# Nanobody mutations at the surface of a GFA family protein

The surface covered by the nanobody, on its target, a GFA family protein, consisted of a proline-rich loop, the strand following it and a rim of largely charged side chains. All structures and effects on binding came from computation, not from measurement.

Target sequence: MAAKLTGGCLCGDIRYEVTGPPQRVFICHCTDCQQQSGSAFGMSLVVNEEDFHLTQGKPKTITSKSAAGRDKLGAFCPQCGTRIFHKTETRKGKVSLKPGTLDDTQVLKPDIHIWTVSKQPWVTIPEDMEAHEKSPE

Starting nanobody: QVQLVESGGGLVQAGGSLRLSCTASGRTSSISTMAWFRQAPGKEREFLATVNWRSDAIYYMDSVKGRFTISRDKGKNTVYLQMDSLKPEDTAVYYCTANAWGEYDEDYWGQGTQVTVSS

Co-folded model of the target and the binder:
Amino acid sequence: MAAKLTGGCLCGDIRYEVTGPPQRVFICHCTDCQQQSGSAFGMSLVVNEEDFHLTQGKPKTITSKSAAGRDKLGAFCPQCGTRIFHKTETRKGKVSLKPGTLDDTQVLKPDIHIWTVSKQPWVTIPEDMEAHEKSPE
Amino acid sequence: QVQLVESGGGLVQAGGSLRLSCTASGRTSSISTMAWFRQAPGKEREFLATVNWRSDAIYYMDSVKGRFTISRDKGKNTVYLQMDSLKPEDTAVYYCTANAWGEYDEDYWGQGTQVTVSS
């Protein structure tokens, strides 16, 4: 069953919609993603920026460095702290959504794991899942 | 580096069915997602359905849910769009698209195939 590609932050101040295909769904095990998510890994859903539309509210932005040392613009709700998306300088025209913010998370099926060199040892990656010790080529 | 060739368009009466096909060739190992769009005369391009080539996840927009079915044959690098219960408002050029994984994600588009639904 198809799900709506809409979402928002925990408190409801930020809402968005996506009008194009999710192009990539990955789990990143790097230690920066573990810290930023407060979890065993981070998750991202990649869409074209032209397909991402804020429909309510404005997130606050912050610039940081990715595990590869490149600038990363992160956007979050200033009221509740929910991370909404990030953008990097190397992926122009793309937005990486935090897919846990989707209204229907049942469409969240990762297609790749990256930075497995720092994966928590108790996390299991399915045998048939694409995985890379760092970024793929 | 990826080429997409669509087929299966044509003229059909309202209530009828068509099956579109799109075959990918070239550097297909990098494909992460394939999708169908359409564009009716005077309208903006509309996203319809997609399949993640690696996870097999499928997603439909509400406008076509229940009437259209996306499927694929991985061995043939082919995605299909089965369109049932067609209506005159489904008249459009239908496009196959693919996104390929790389340092810079790239989108590829087919040339499109015309679907015309007569009343």

Residues were numbered sequentially along each chain, without an antibody numbering scheme. A script chose the mutations, all in the nanobody, and each mutant was built on and compared with the template, the best design so far.

## The central strand and its flanks

The first mutant, p.Asn52Phe, replaced a CDR2 asparagine that hydrogen-bonded to target Asp111. It was predicted to stabilize the complex and became the template. The ring lay against target Pro22, Gln23, Arg24, Val25 and Leu108, where burying nonpolar surface probably outweighed the lost bond.

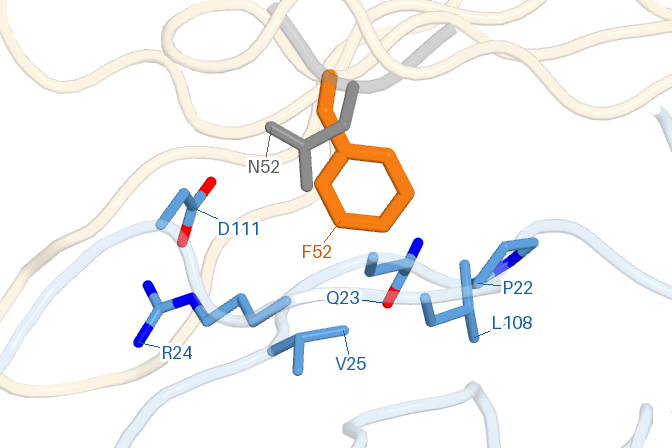
Position 52 in p.Asn52Phe, with the old side chain gray, the new one orange, and target residues 22–25, Leu108 and Asp111 blue. These views use one predicted model apiece and draw its polar contacts as dashes; the text counts only contacts that most of the models share.

In CDR3, p.Asn99Gln lengthened a side chain that touched target Gln23 and hydrogen-bonded to Arg24. Computed binding fell sharply. The bond disappeared, as did those from nanobody Asp107 to target Gln23 and Asn48, suggesting that the extra methylene disturbed a closely fitted polar network.

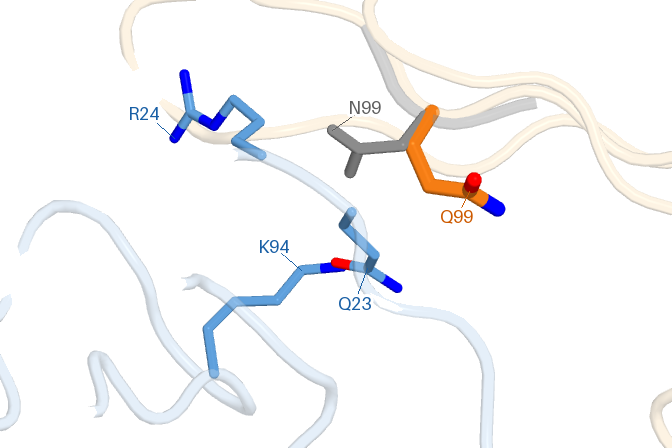
The p.Asn99Gln site with target Gln23, Arg24 and Lys94.

The pair p.Thr50Met/p.Trp101Gln altered a threonine resting on target Pro21 and Pro22 and a tryptophan against Arg24, Phe26, Ile112 and Pro136. It came out far behind in the prediction. No reliable binding geometry emerged; crowding the prolines or removing the indole could each have been responsible.

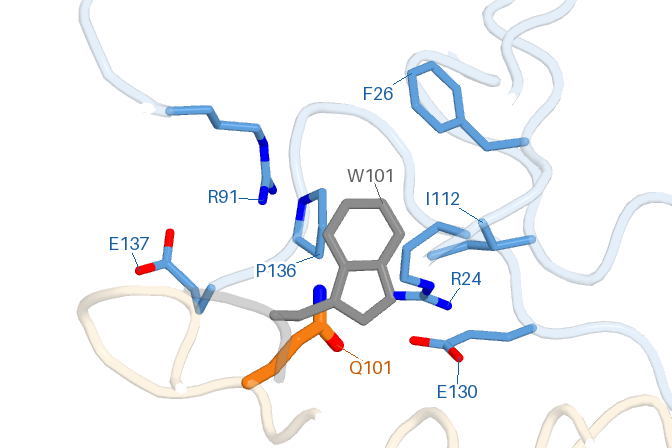
The p.Trp101Gln site with target Arg24, Phe26, Ile112 and Pro136.

With p.Glu103His/p.Asp105Ala, CDR3 gave up acids that paired with target Arg70 and Arg24, respectively. Computed binding went down. His103 only grazed target Glu137, and Ala105 hardly reached Arg91 and Lys94, consistent with this basic patch favoring negative charge.

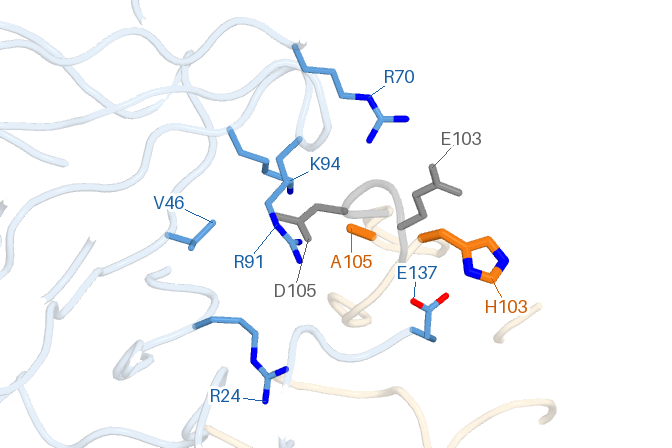
Mutations p.Glu103His/p.Asp105Ala with target Arg24, Arg70, Arg91 and Lys94.

Next, p.Phe52Gln/p.Ala100Asp changed the ring covering the target's central strand and an alanine whose backbone bonded to target Arg24. The complex was predicted to be strongly destabilized. Asp100 kept that bond, but Gln52 made only glancing contacts. Lost packing was a likely cause, although the added charge may have contributed.

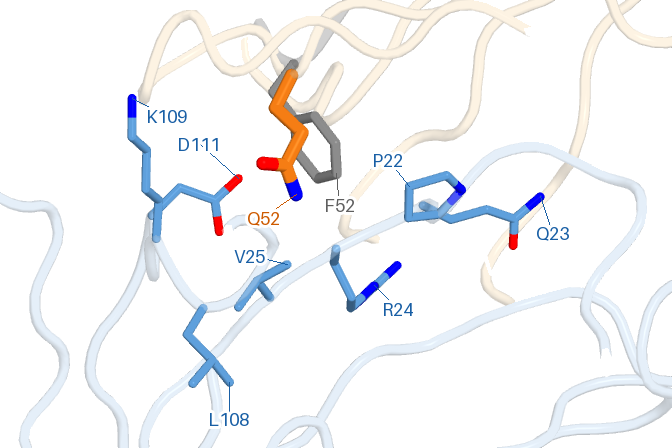
The p.Phe52Gln site with target residues 22–25 and Leu108.

In p.Ser55Ala/p.Tyr104Trp/p.Asp105Leu, the original residues respectively brushed target Lys109 and Asp111, touched Thr90, and paired with Arg24. The mutant fell behind in the prediction. Trp104 reached target Phe26 and Arg91, and Leu105 met Arg24 and Val46, but this packing apparently could not offset losing the salt bridge and several nearby hydrogen bonds.

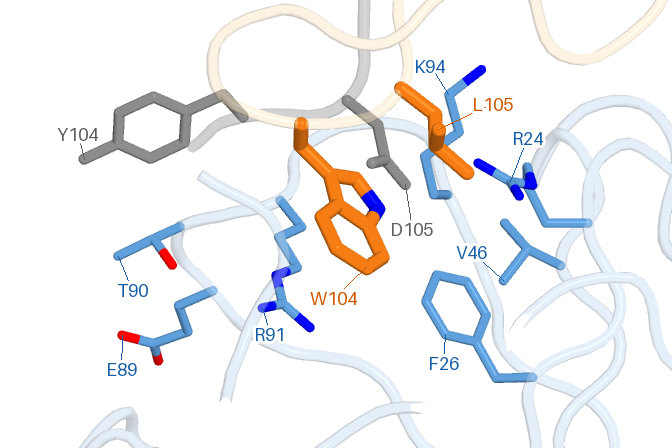
Mutations p.Tyr104Trp/p.Asp105Leu with target Arg24, Phe26, Val46 and Arg91.

## The proline loop and adjoining backbone

The mutant p.Arg27His/p.Thr50Leu changed a CDR1 arginine with no persistent contact and the threonine on the target's prolines. Computed binding dropped steeply. Leu50 touched only target Pro21, and nanobody Phe37, Phe47 and Tyr59 each lost a contact, as though leucine's bulk held the surfaces apart.

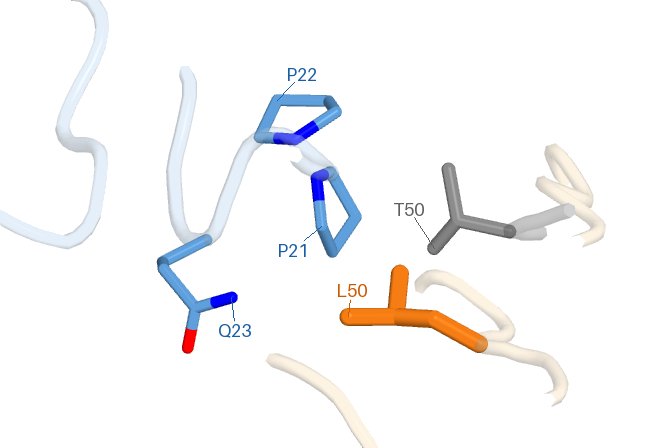
The p.Thr50Leu site with target Pro21, Pro22 and Gln23.

Three mutations, p.Thr33Gln/p.Tyr59Leu/p.Ala100Tyr, involved residues that respectively bonded to the backbone of target Gln23, covered the target's N-terminal segment and Pro22, and bonded to Arg24. Together they were predicted to destabilize the complex severely. Tyr100 kept its backbone bond, but Gln33 made none and Leu59 no longer reached target Ala2 or Ala3. Either loss might have mattered.

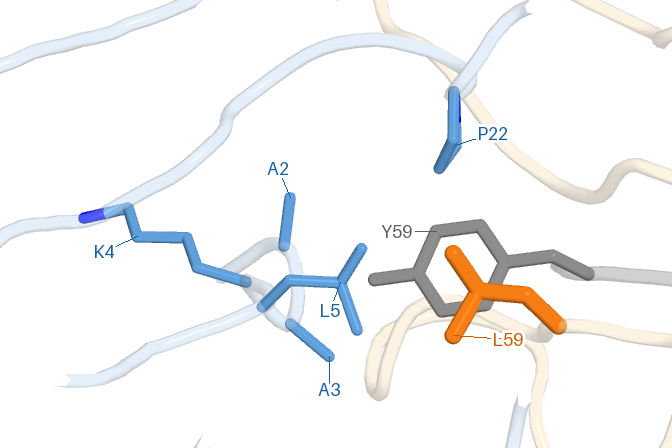
The p.Tyr59Leu site with target residues 2–5 and Pro22.

On its own, p.Thr50Asp introduced a charge where threonine sat against target Pro21 and Pro22. It came out far behind in the prediction, with no dependable placement of the nanobody. A carboxylate there would probably shed water without gaining a partner, since proline offers no backbone NH.

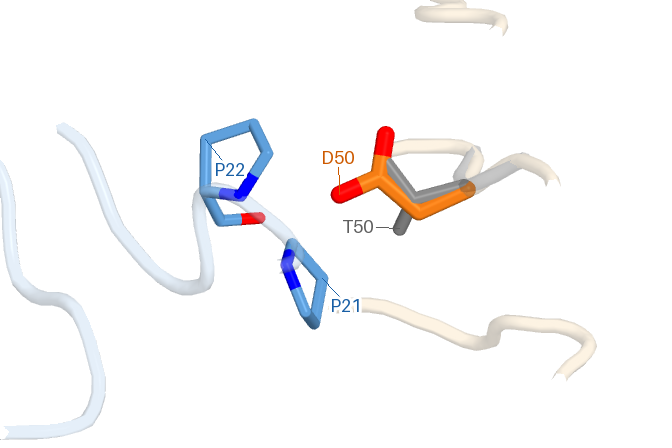
Variant p.Thr50Asp laid onto the template's pose, with target Pro21 and Pro22.

The pair p.Thr33Ser/p.Gly102Thr modified the threonine bonded to the backbone of target Gln23 and a glycine skimming Arg24 and Glu137. Computed binding went up, and both mutations entered the template. Ser33 preserved the bond, Thr102 lightly touched target Pro136 and Glu137, and nanobody Ser55 gained a backbone bond to target Asp111. Other contacts were lost, leaving the source of the gain unclear.

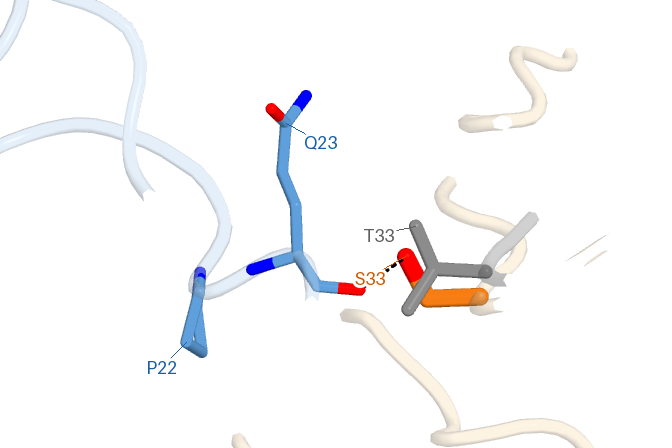
The p.Thr33Ser site with target Pro22 and Gln23.

In p.Tyr59His/p.Asn99Gln, the tyrosine had bonded to the backbone of target Ala3 and Leu5, and the asparagine to Gln23 and Arg24. The mutant was predicted to destabilize the complex. His59 retained only the Ala3 bond and Gln99 only the Arg24 bond, so both substitutes seemed to fit less precisely.

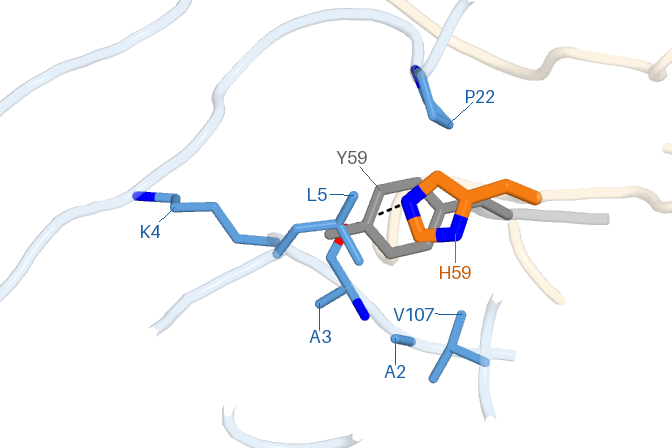
The p.Tyr59His site with target residues 2–5 and Pro22.

Trimming two side chains, p.Ser33Ala/p.Thr50Ser removed the hydroxyl bonded to target Gln23 and a methyl from the residue touching Pro22. Computed binding declined. Ala33 still touched that glutamine but could not bond to it, and Ser50 scarcely met the prolines. Smaller was apparently no better at position 50, although the two effects were not separated.

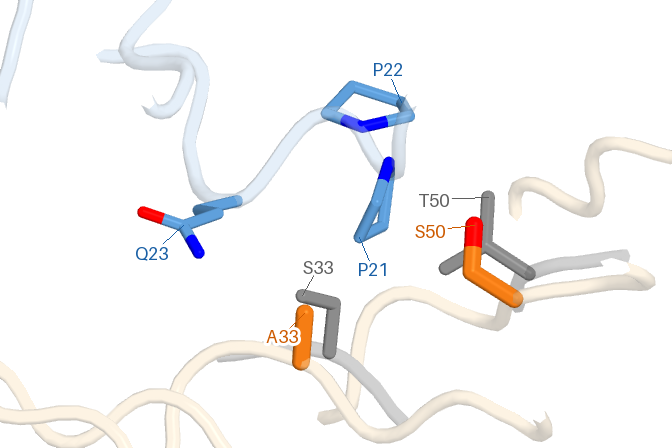
Mutations p.Ser33Ala/p.Thr50Ser with target Pro21, Pro22 and Gln23.

## The charged rim and neighboring contacts

Within CDR3, p.Asn99Thr/p.Trp101Tyr/p.Asp107Thr replaced the asparagine bonded to target Gln23 and Arg24, the tryptophan covering Phe26, Ile112 and Ile114, and an aspartate linking Gln23, Asn48 and Lys94. The prediction placed it far behind. No credible docked arrangement was found, perhaps because polar and nonpolar anchors changed together.

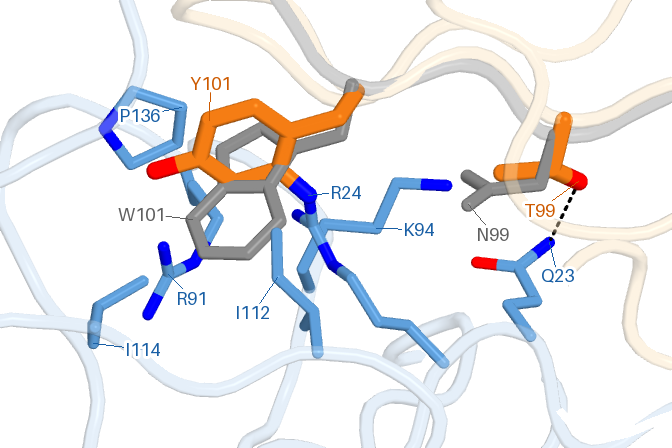
Mutations p.Asn99Thr/p.Trp101Tyr with target Gln23, Arg24, Ile112, Ile114 and Pro136.

The mutant p.Ala35Ile/p.Ser55Gln/p.Glu103Tyr enlarged residues that respectively touched target Pro21, bonded to Asp111, and grazed Pro136 and Glu137. Computed binding decreased. Ile35 stayed on the proline, Gln55 kept only the backbone bond, and Tyr103 bonded to target Arg70. Nanobody Asp107 lost its bonds to target Gln23 and Asn48, possibly the greater cost.

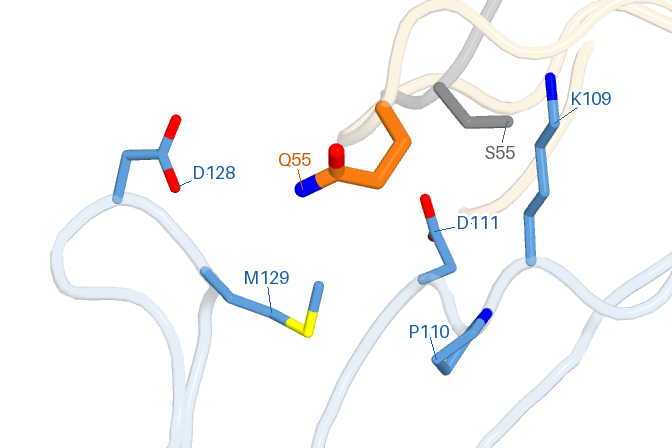
The p.Ser55Gln site with target Lys109, Pro110 and Asp111.

Two conservative mutations, p.Phe52Met/p.Asp105Glu, affected the ring on target Pro22 and Val25 and the acid bridging Arg24 and Lys94. They came out behind in the prediction. Met52 reached target Pro22, Gln23 and Arg24 but not Val25, while Glu105 paired with Arg24 and Arg91. Shape therefore seemed to matter beyond hydrophobicity or charge.

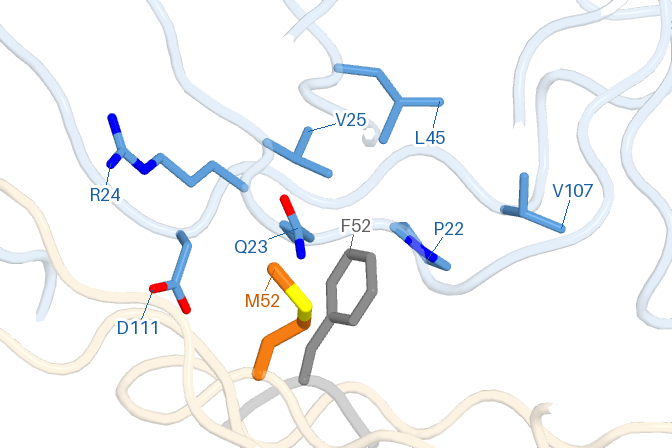
The p.Phe52Met site with target residues 22–25.

With p.Ser32Gly/p.Asp105Tyr, the nanobody exchanged a serine touching target Arg24 and the same bridging acid. A large destabilization was predicted. Gly32 made only faint contacts, and Tyr105 lay against target Val46, Arg91 and Lys94, with a backbone bond to the lysine. These probably compensated poorly for the missing salt bridges.

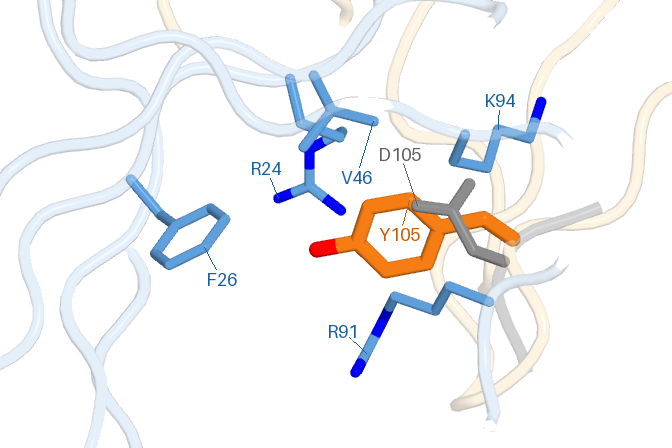
The p.Asp105Tyr site with target Arg24, Val46, Arg91 and Lys94.

In CDR2, p.Trp53Leu/p.Ser55Asn/p.Ile58Thr changed two residues without lasting contacts and the serine bonded to target Asp111. This mutant came out ahead in the prediction and became the template. Asn55 touched Asp111 without hydrogen bonding, while nanobody Arg27, Phe52 and Arg54 gained contacts with target Glu137, Leu108 and Ile112, respectively. The benefit may have been indirect and could not be assigned to one mutation.

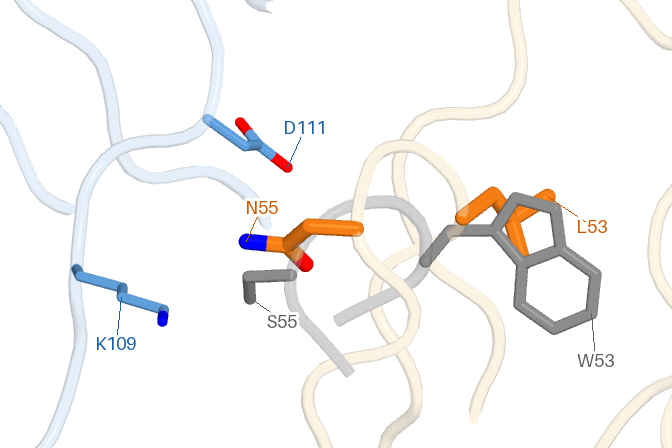
Mutations p.Trp53Leu/p.Ser55Asn with target Lys109 and Asp111.

In CDR1, p.Ser32Asn enlarged the serine lying against target Arg24. Computed binding was essentially unchanged, and the template was retained. Asn32 made the same contact. Nanobody Arg27 and Asn99 lost their links to target Glu137 and Arg24, suggesting that neither link was decisive alone.

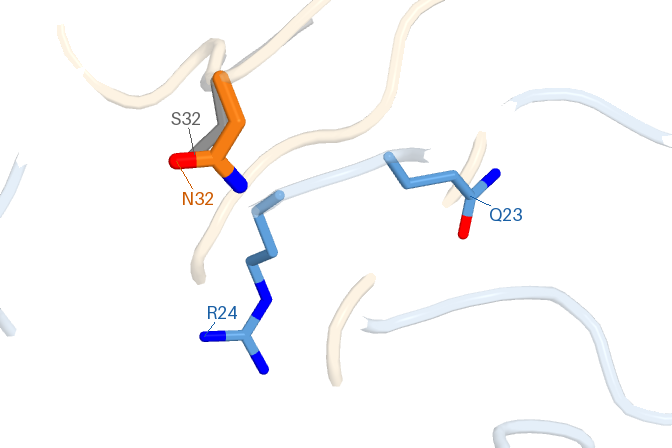
The p.Ser32Asn site with target Gln23 and Arg24.

## The interface as a whole

The best design carried p.Thr33Ser/p.Asn52Phe/p.Trp53Leu/p.Ser55Asn/p.Ile58Thr/p.Gly102Thr. It came out far ahead of the starting nanobody in the prediction, with a confidently modelled interface.

Final nanobody: QVQLVESGGGLVQAGGSLRLSCTASGRTSSISSMAWFRQAPGKEREFLATVFLRNDATYYMDSVKGRFTISRDKGKNTVYLQMDSLKPEDTAVYYCTANAWTEYDEDYWGQGTQVTVSS

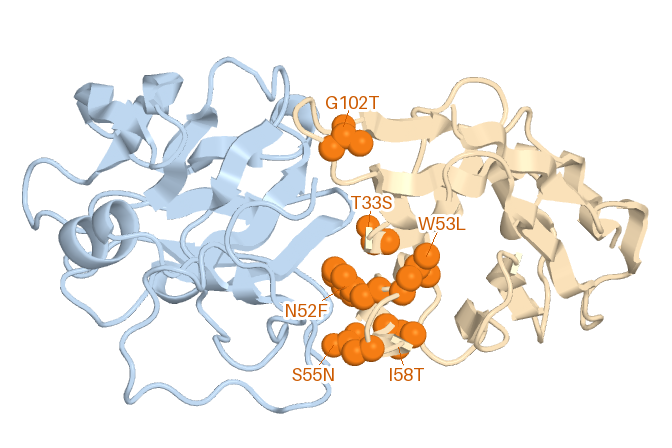
The final complex, with the target pale blue, the nanobody pale orange and side chains differing from the start as orange spheres.

The predictions favored a binder that covered the target's Pro21–Val25 stretch closely. The clearest gain came from phenylalanine at nanobody position 52, while compact, uncharged threonine suited position 50. Nanobody Asn99 and Asp107 held target Gln23, and a small hydroxyl side chain at position 33 bonded to its backbone.

Evidence from combined mutations also favored keeping nanobody Trp101 on the hydrophobic patch around target Phe26 and Ile112, Tyr59 on the target's N-terminal segment, and Asp105 among target Arg24, Arg91 and Lys94. The predictions argued against charge or bulk facing the prolines, a longer amide at position 99, and trading the CDR3 acids or interface rings for other side chains.